# Fitting a nanobody to a sponge death domain

How can a binder cover greasy side chains without stranding the charges beside them? This site, on a death domain-containing protein from Amphimedon queenslandica, mixes helical methionines and valines with acidic residues that need water or a polar partner.

Target sequence: MESHLDSRPSLAELMREVCLTAEWHHIGVMLDLDPDKLNAIHHSTTSVSDKTSDMYKLWLDSKPQATRRQLVEVLESMDLNRKALDYKKYLKGKITSFA

Starting nanobody: DVQLVESGGGLVQPGGSLRLSCAASESSFFMYIMAWYRQGPGEQRELVAVISLSGNTLYADSVKGRFTISRDNAKNMVYLLMSNLRPEDTAVYYCNRISNGPWGQGTQVTVSS

Modelled complex:
Amino acid sequence: MESHLDSRPSLAELMREVCLTAEWHHIGVMLDLDPDKLNAIHHSTTSVSDKTSDMYKLWLDSKPQATRRQLVEVLESMDLNRKALDYKKYLKGKITSFA
Amino acid sequence: DVQLVESGGGLVQPGGSLRLSCAASESSFFMYIMAWYRQGPGEQRELVAVISLSGNTLYADSVKGRFTISRDNAKNMVYLLMSNLRPEDTAVYYCNRISNGPWGQGTQVTVSS
């Protein structure tokens, strides 16, 4: 579990496994993303799904140290515990023993 | 192992103020989202305030406008400034990273007339 959590997620994984709706903007804030760039995404004419994708891409492009753990922490800090749990369950299915 | 040390608690009258401090034995601990929790007598530990590495904050509704979480990344410290304290704020206060790690002993805050 810990090794998967400390690794970098792909955009495809995030869009498939951590679906966001109204939360995407505040999650971007708590991931410490540039507020001007988040505002530009917010005011775009695209769907919420596309805005979520743009926010995740901004995170992955601007934060070379981005990890799955950081996202789990943000979800838990915002009381989005079901989403955090579901994502951790997905990652647990990929657990490899480290002996 | 990481050791967490909370301090700054005490006995205070309603309406008073306290500033809690949090230190950890390892500086890398403060590379996380940090939080203050509290636990009243016979209660579960509850989240009080959260601060991101860059200083973005979230607060429990019961403390909004009265408590301020802050951090000093150069000193590896996290603080909780508590103002306008009420008897229901009486609890042991703990700091930790938001993903839960080891717990310290906490610092007791008692608000009574």

Numbering runs sequentially along each chain, rather than by an antibody scheme. Each candidate swaps binder residues in the template, the best design so far. All structures and outcomes are computed, with no experiment behind them.

## 1. Binder positions 53 and 99

CDR2's Leu53 grazes target Asp32, and CDR3's Ser99 grazes Glu73 and Glu76. What happens to binding with leucine 53 to histidine and serine 99 to arginine?

It likely goes down. No reliable pose emerges, and the contacts offer no explanation.

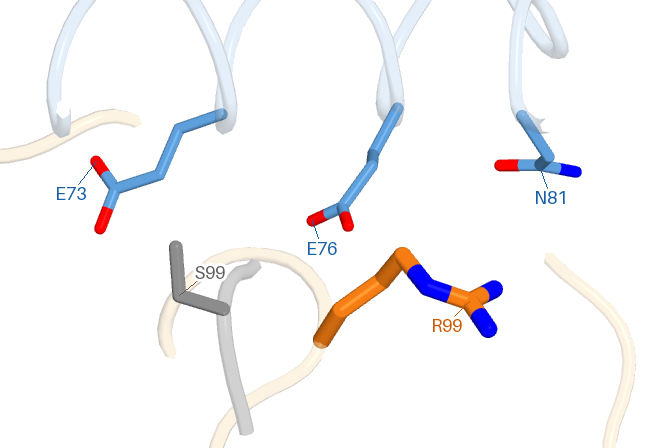
Serine 99 to arginine near Glu73 and Glu76, with the old side chain gray, the new orange and target residues blue. The close-ups each come from a single predicted structure, whose polar contacts are dashed; a bond that most other predictions lack is treated as absent in the text.

## 2. Binder positions 32, 50 and 58

CDR1's Tyr32 brushes target Arg69 and Glu73. In CDR2, Val50 rests on Ser77, and Leu58 on Met30 and Met78. Do tyrosine 32 to isoleucine, valine 50 to isoleucine and leucine 58 to histidine help, hurt or do nothing?

They hurt predicted binding badly. The pose is uncertain, and no single swap can be blamed.

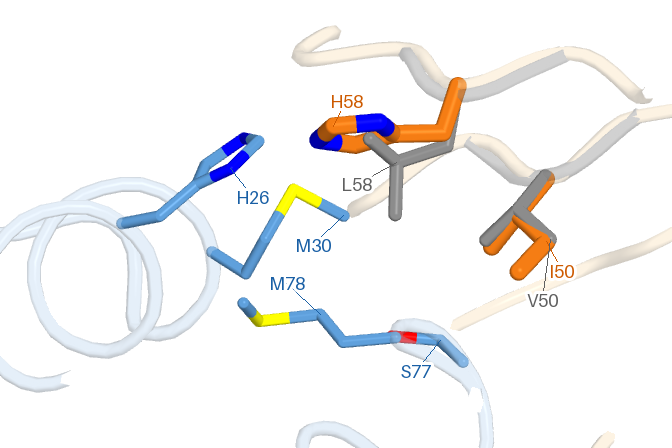
Histidine 58 and isoleucine 50 laid onto the template's pose, near Met30, Ser77 and Met78.

## 3. Binder position 32

Tyr32 only skims target Arg69 and Glu73. Would tyrosine 32 to phenylalanine alone give a firmer hold?

Yes, the modelled hold is firmer, making this the template. Phe32 lies against target Gln70; shedding the hydroxyl probably lets the ring settle without stranding a polar group.

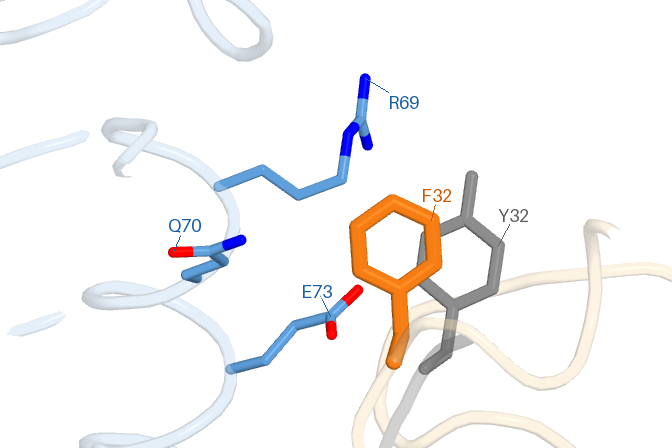
Tyrosine 32 to phenylalanine beside Arg69, Gln70 and Glu73.

## 4. Binder positions 52 and 54

Both CDR2 serines hydrogen-bond to target Asp32. With serine 52 to isoleucine and serine 54 to isoleucine, does the binder hold on differently?

Yes, it is predicted to lose much of its hold, with no dependable pose. Hydrocarbon side chains presumably crowd the carboxylate while offering it no hydrogen bond.

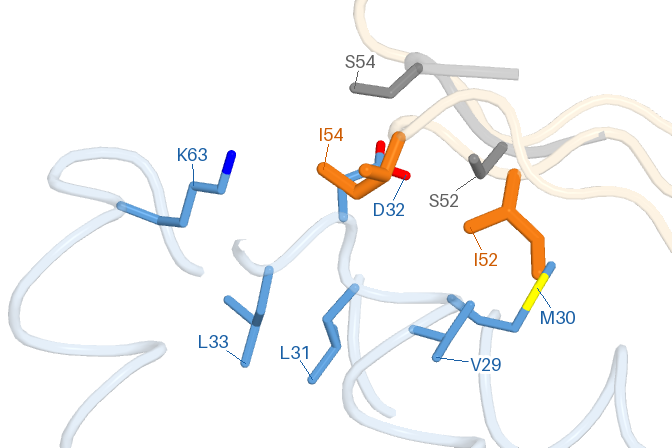
Isoleucines 52 and 54 laid onto the template's pose, around Asp32.

## 5. Binder position 58

Leu58 nestles against target Met30 and Met78. How does leucine 58 to tyrosine alter the interaction?

The predicted interaction is greatly diminished, and the pose is unresolved. The larger ring may not fit among its present neighbours.

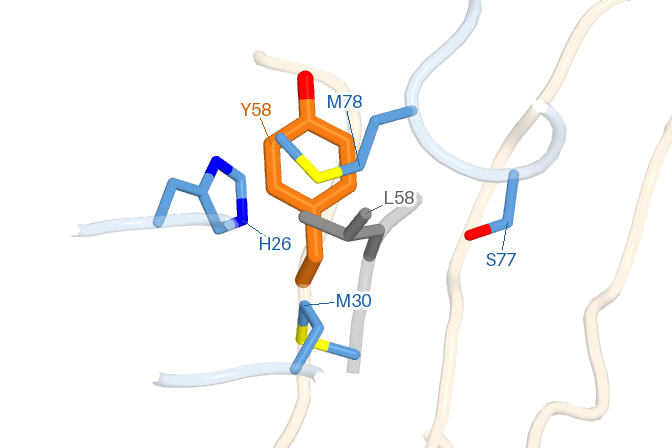
Leucine 58 to tyrosine near Met30 and Met78.

## 6. Binder position 98

CDR3's Ile98 leans on target Glu73, Glu76 and Ser77. What does isoleucine 98 to tyrosine do to binding?

It likely drops sharply. No convincing pose appears, perhaps because the ring needs more room than this helix face allows.

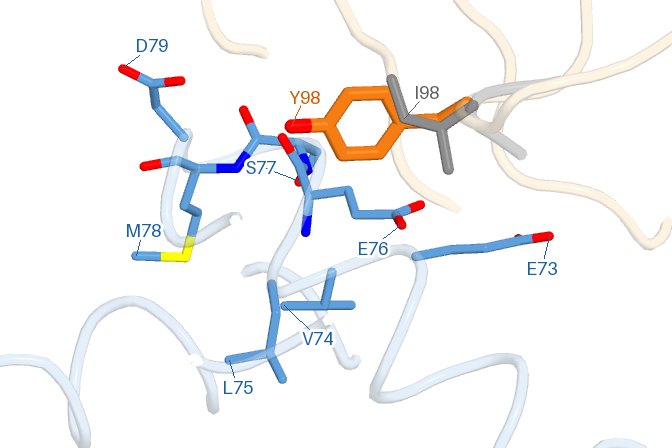
Tyrosine 98 laid onto the template's pose, beside Glu73, Glu76 and Ser77.

## 7. Binder positions 50, 58 and 98

Val50 touches target Ser77, Leu58 the two methionines, and Ile98 Glu73, Glu76 and Ser77. How would you rate valine 50 to threonine, leucine 58 to tyrosine and isoleucine 98 to proline together?

They help predicted binding, and all enter the template. Thr50 and Tyr58 hydrogen-bond to the target backbone at Ser77 and Met78 respectively, while Pro98 sits on Glu73 and Ser77. Since Tyr58 alone fares poorly, it apparently needs one or both companions.

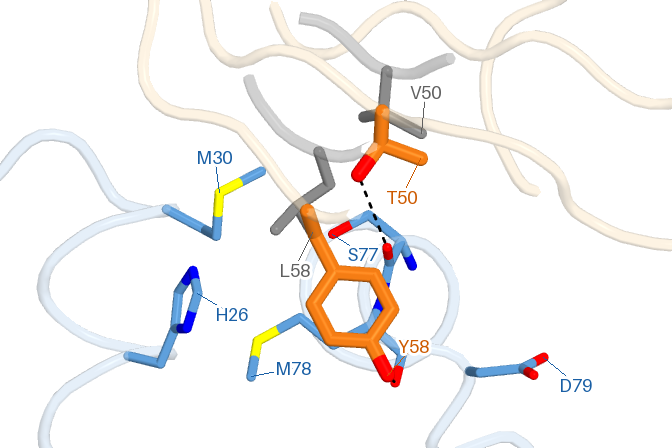
Leucine 58 to tyrosine and valine 50 to threonine near Ser77 and Met78.

## 8. Binder position 56

CDR2's Asn56 hydrogen-bonds to target Asp32 and the Val29 backbone. Would asparagine 56 to methionine tighten the grip?

No, the computed grip is far weaker, without a trustworthy pose. Methionine cannot donate those hydrogen bonds, which probably explains the loss.

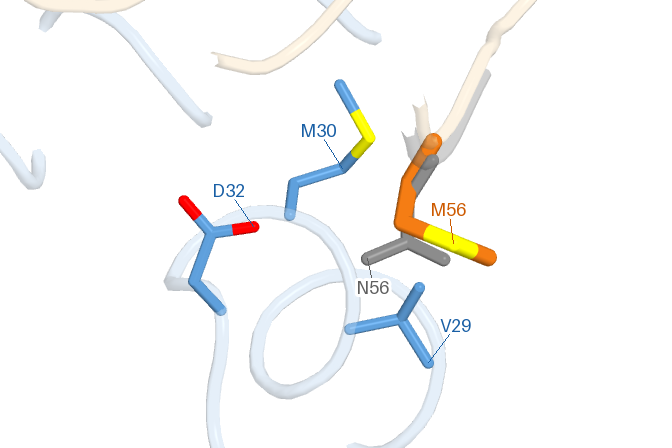
Asparagine 56 to methionine near Val29 and Asp32.

## 9. Binder positions 32 and 97

Phe32 now covers target Gln70, Glu73 and Val74, and CDR3's Arg97 forms a salt bridge with Glu73. Do phenylalanine 32 to threonine and arginine 97 to asparagine change the hold?

Yes, the predicted hold is much poorer. The binder docks differently, with Thr32 hydrogen-bonding to target Asp54. Losing both ring and charge may unmoor it.

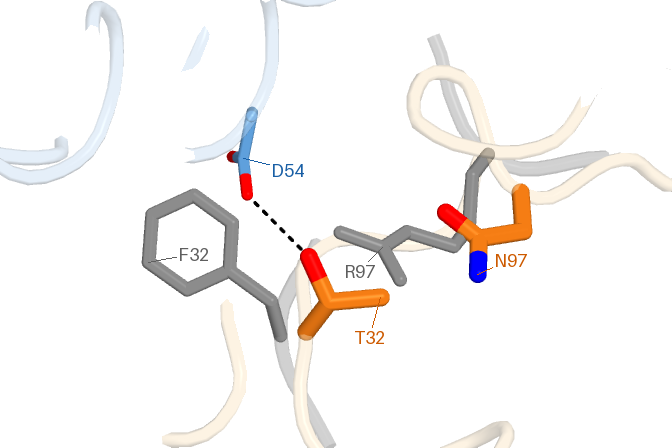
Threonine 32 and asparagine 97, with target Asp54 and the old binder laid onto the new pose.

## 10. Binder positions 50, 58 and 100

Thr50 and Tyr58 bond to the target backbone, while CDR3's Asn100 has no lasting contact. How do threonine 50 to valine, tyrosine 58 to leucine and asparagine 100 to glycine affect the interaction?

It is diminished in the model. Val50 and Leu58 still touch the target, but both backbone hydrogen bonds vanish, the likeliest cause.

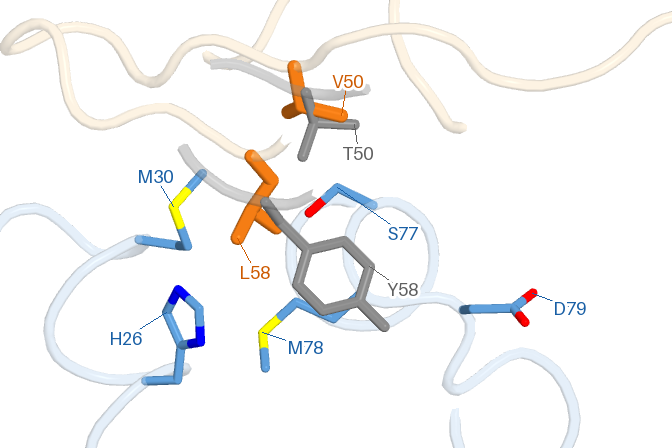
Tyrosine 58 to leucine and threonine 50 to valine near Ser77 and Met78.

## 11. Binder positions 50 and 54

Thr50 bonds to target Ser77, and Ser54 holds Asp32 through side chain and backbone. Where does binding go with threonine 50 to serine and serine 54 to glycine?

It likely goes up, and this becomes the template. Ser50 keeps its hydrogen bond, Gly54 keeps the backbone one, and Tyr58 reaches target Met30. Smaller side chains may allow closer seating, though neither swap is tested alone.

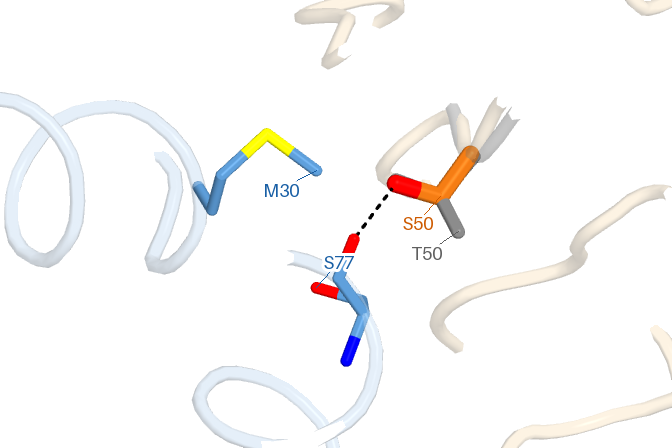
Threonine 50 to serine near Met30 and Ser77.

## 12. Binder position 52

Ser52 touches target Met30 and hydrogen-bonds to Asp32. Is serine 52 to valine helpful, harmful or neutral?

It is predicted to be very harmful. Val52 still meets Met30, but binder positions 52, 54 and 56 all lose their bonds to Asp32. The small hydroxyl seems to organize the whole loop.

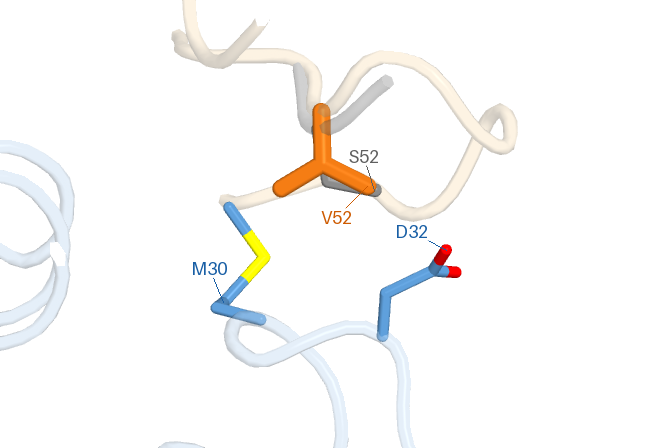
Serine 52 to valine beside Met30 and Asp32.

## 13. Binder positions 50 and 58

Ser50 and Tyr58 bond to the target backbone at Ser77 and Met78. Would serine 50 to valine and tyrosine 58 to leucine hold more firmly?

No, far less firmly, by prediction. Packing persists without either hydrogen bond, suggesting that greasy contact alone is a poor substitute at this helix end.

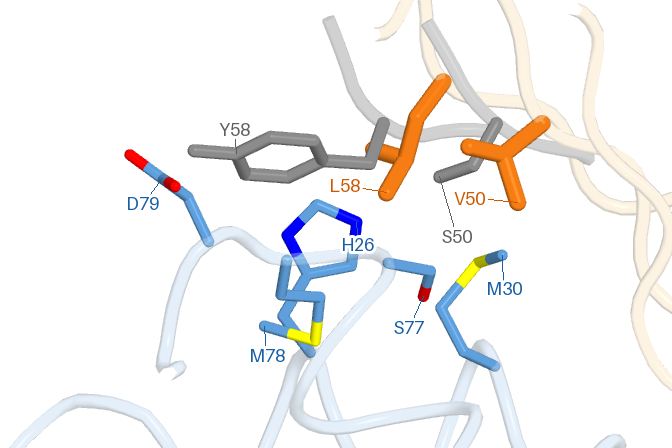
Tyrosine 58 to leucine and serine 50 to valine near Met30, Ser77 and Met78.

## 14. Binder position 50

Ser50 rests on target Ser77 and bonds to its backbone. Does serine 50 to lysine make a difference?

Yes, the modelled hold weakens greatly. Lys50 keeps that bond and adds contacts, but binder Ile33 and Leu47 leave Ser77. A long, charged side chain probably disrupts this snug spot.

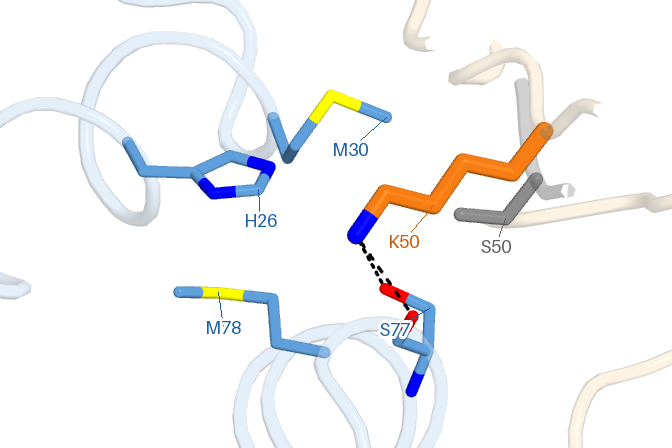
Serine 50 to lysine near Met30 and Ser77.

## 15. Binder position 97

Arg97 pairs with target Glu73. What does arginine 97 to phenylalanine do to the interaction?

It diminishes the predicted interaction. Phe97 finds no stable partner, and binder Ser99 loses its backbone bond to Glu76, so the salt bridge may also steady CDR3.

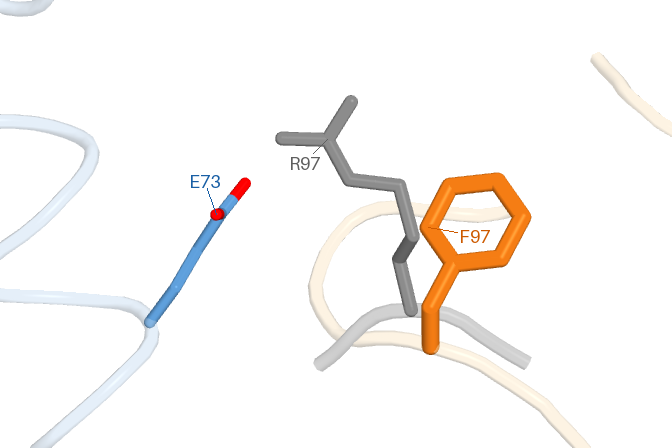
Arginine 97 to phenylalanine near Glu73.

## 16. Binder positions 97 and 99

Beside Arg97's salt bridge, Ser99 hydrogen-bonds to target Glu76. What happens with arginine 97 to phenylalanine plus serine 99 to leucine?

Binding likely falls. Leu99 reaches target Val72, but that nonpolar contact apparently cannot repay the lost bonds to both glutamates.

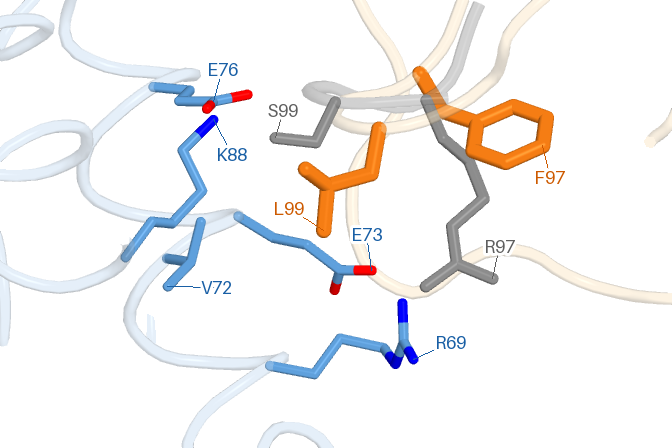
Serine 99 to leucine and arginine 97 to phenylalanine near Val72, Glu73 and Glu76.

## 17. Binder positions 32 and 98

Phe32 covers target Gln70, Glu73 and Val74, and Pro98 touches Glu73, Glu76 and Ser77. Do phenylalanine 32 to arginine and proline 98 to asparagine help or hurt?

They hurt predicted binding. Arg32 gains a salt bridge with Glu73, but the pose shifts and Asn98 touches only Glu76. The lost packing probably outweighs the new charge pair.

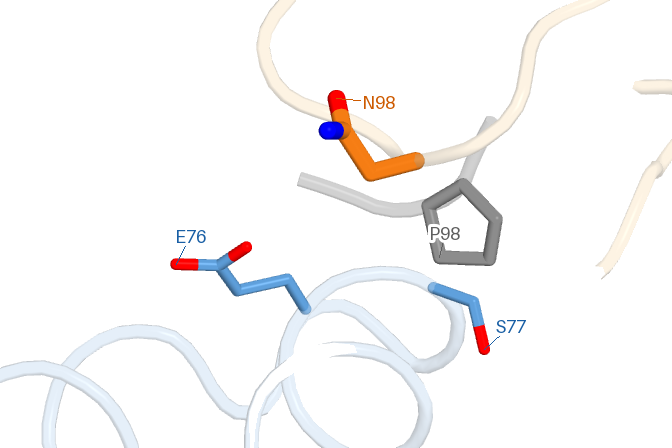
Proline 98 to asparagine near Glu76 and Ser77, with the old binder laid onto the new pose.

## 18. Binder positions 52 and 53

Ser52 bonds to target Asp32, which Leu53 just brushes. Would serine 52 to histidine and leucine 53 to phenylalanine strengthen the hold?

No, the expected hold is far looser. Phe53 makes no lasting contact, and His52 presses on Asp32 without bonding. Binder Gly54 and Asn56 lose their bonds to it too, as with valine, suggesting crowding.

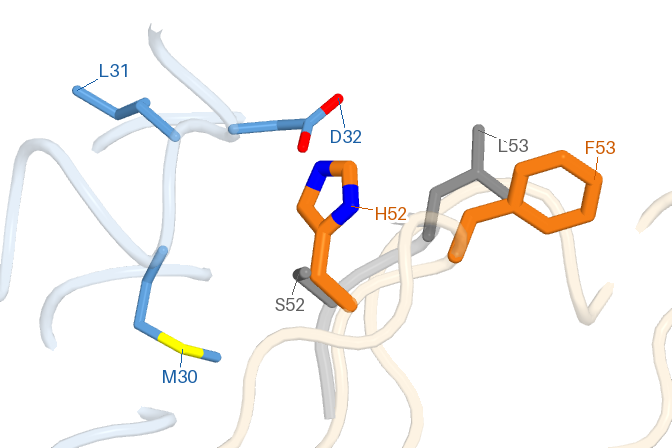
Serine 52 to histidine and leucine 53 to phenylalanine near Met30 and Asp32.

## 19. Binder positions 33, 50 and 58

CDR1's Ile33 lies on target Val74 and Ser77, while Ser50 and Tyr58 bond to the target backbone. Do isoleucine 33 to serine, serine 50 to valine and tyrosine 58 to leucine change the hold?

Yes, predicted binding falls steeply, leaving no credible pose. The latter two swaps already fare badly together, so Ser33's share is unclear.

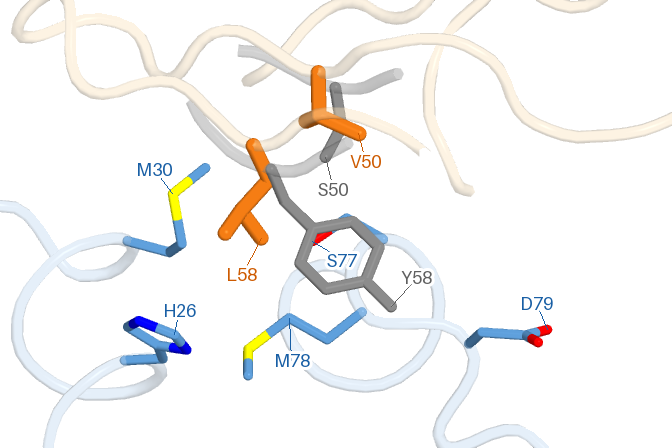
Tyrosine 58 to leucine and serine 50 to valine near Ser77 and Met78.

## What this target wants

Candidate 11 is the overall best, predicted to bind far better than the start, with a confidently modelled interface. It carries Phe32, Ser50, Gly54, Tyr58 and Pro98.

Final sequence: DVQLVESGGGLVQPGGSLRLSCAASESSFFMFIMAWYRQGPGEQRELVASISLGGNTYYADSVKGRFTISRDNAKNMVYLLMSNLRPEDTAVYYCNRPSNGPWGQGTQVTVSS

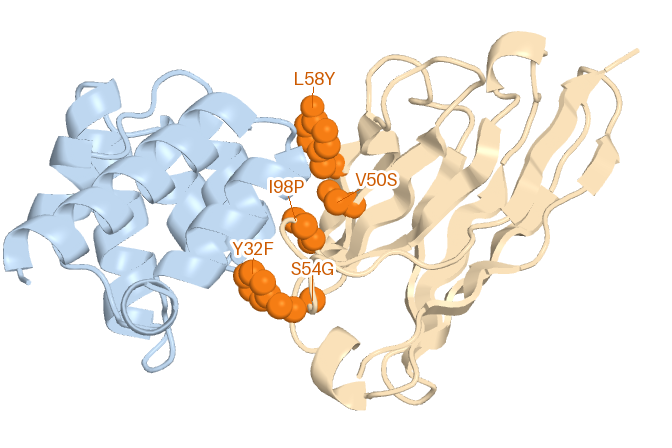
The final complex, with the target pale blue, the binder pale orange and changed side chains as orange spheres.

The predictions favor compact hydrogen-bond donors around target Asp32: binder Ser52, Asn56 and the backbone of Gly54. At target Ser77 and Met78, they favor a small hydroxyl at binder position 50 together with Tyr58, a pairing seen only alongside Pro98.

Along the target helix from Gln70 to Ser77, the favored binder offers nonpolar Phe32, Ile33 and Pro98, with Arg97 and Ser99 meeting the glutamates. The models disfavor bulk at 52, lysine at 50, tyrosine at 98, and nonpolar replacements for Asn56 or Arg97.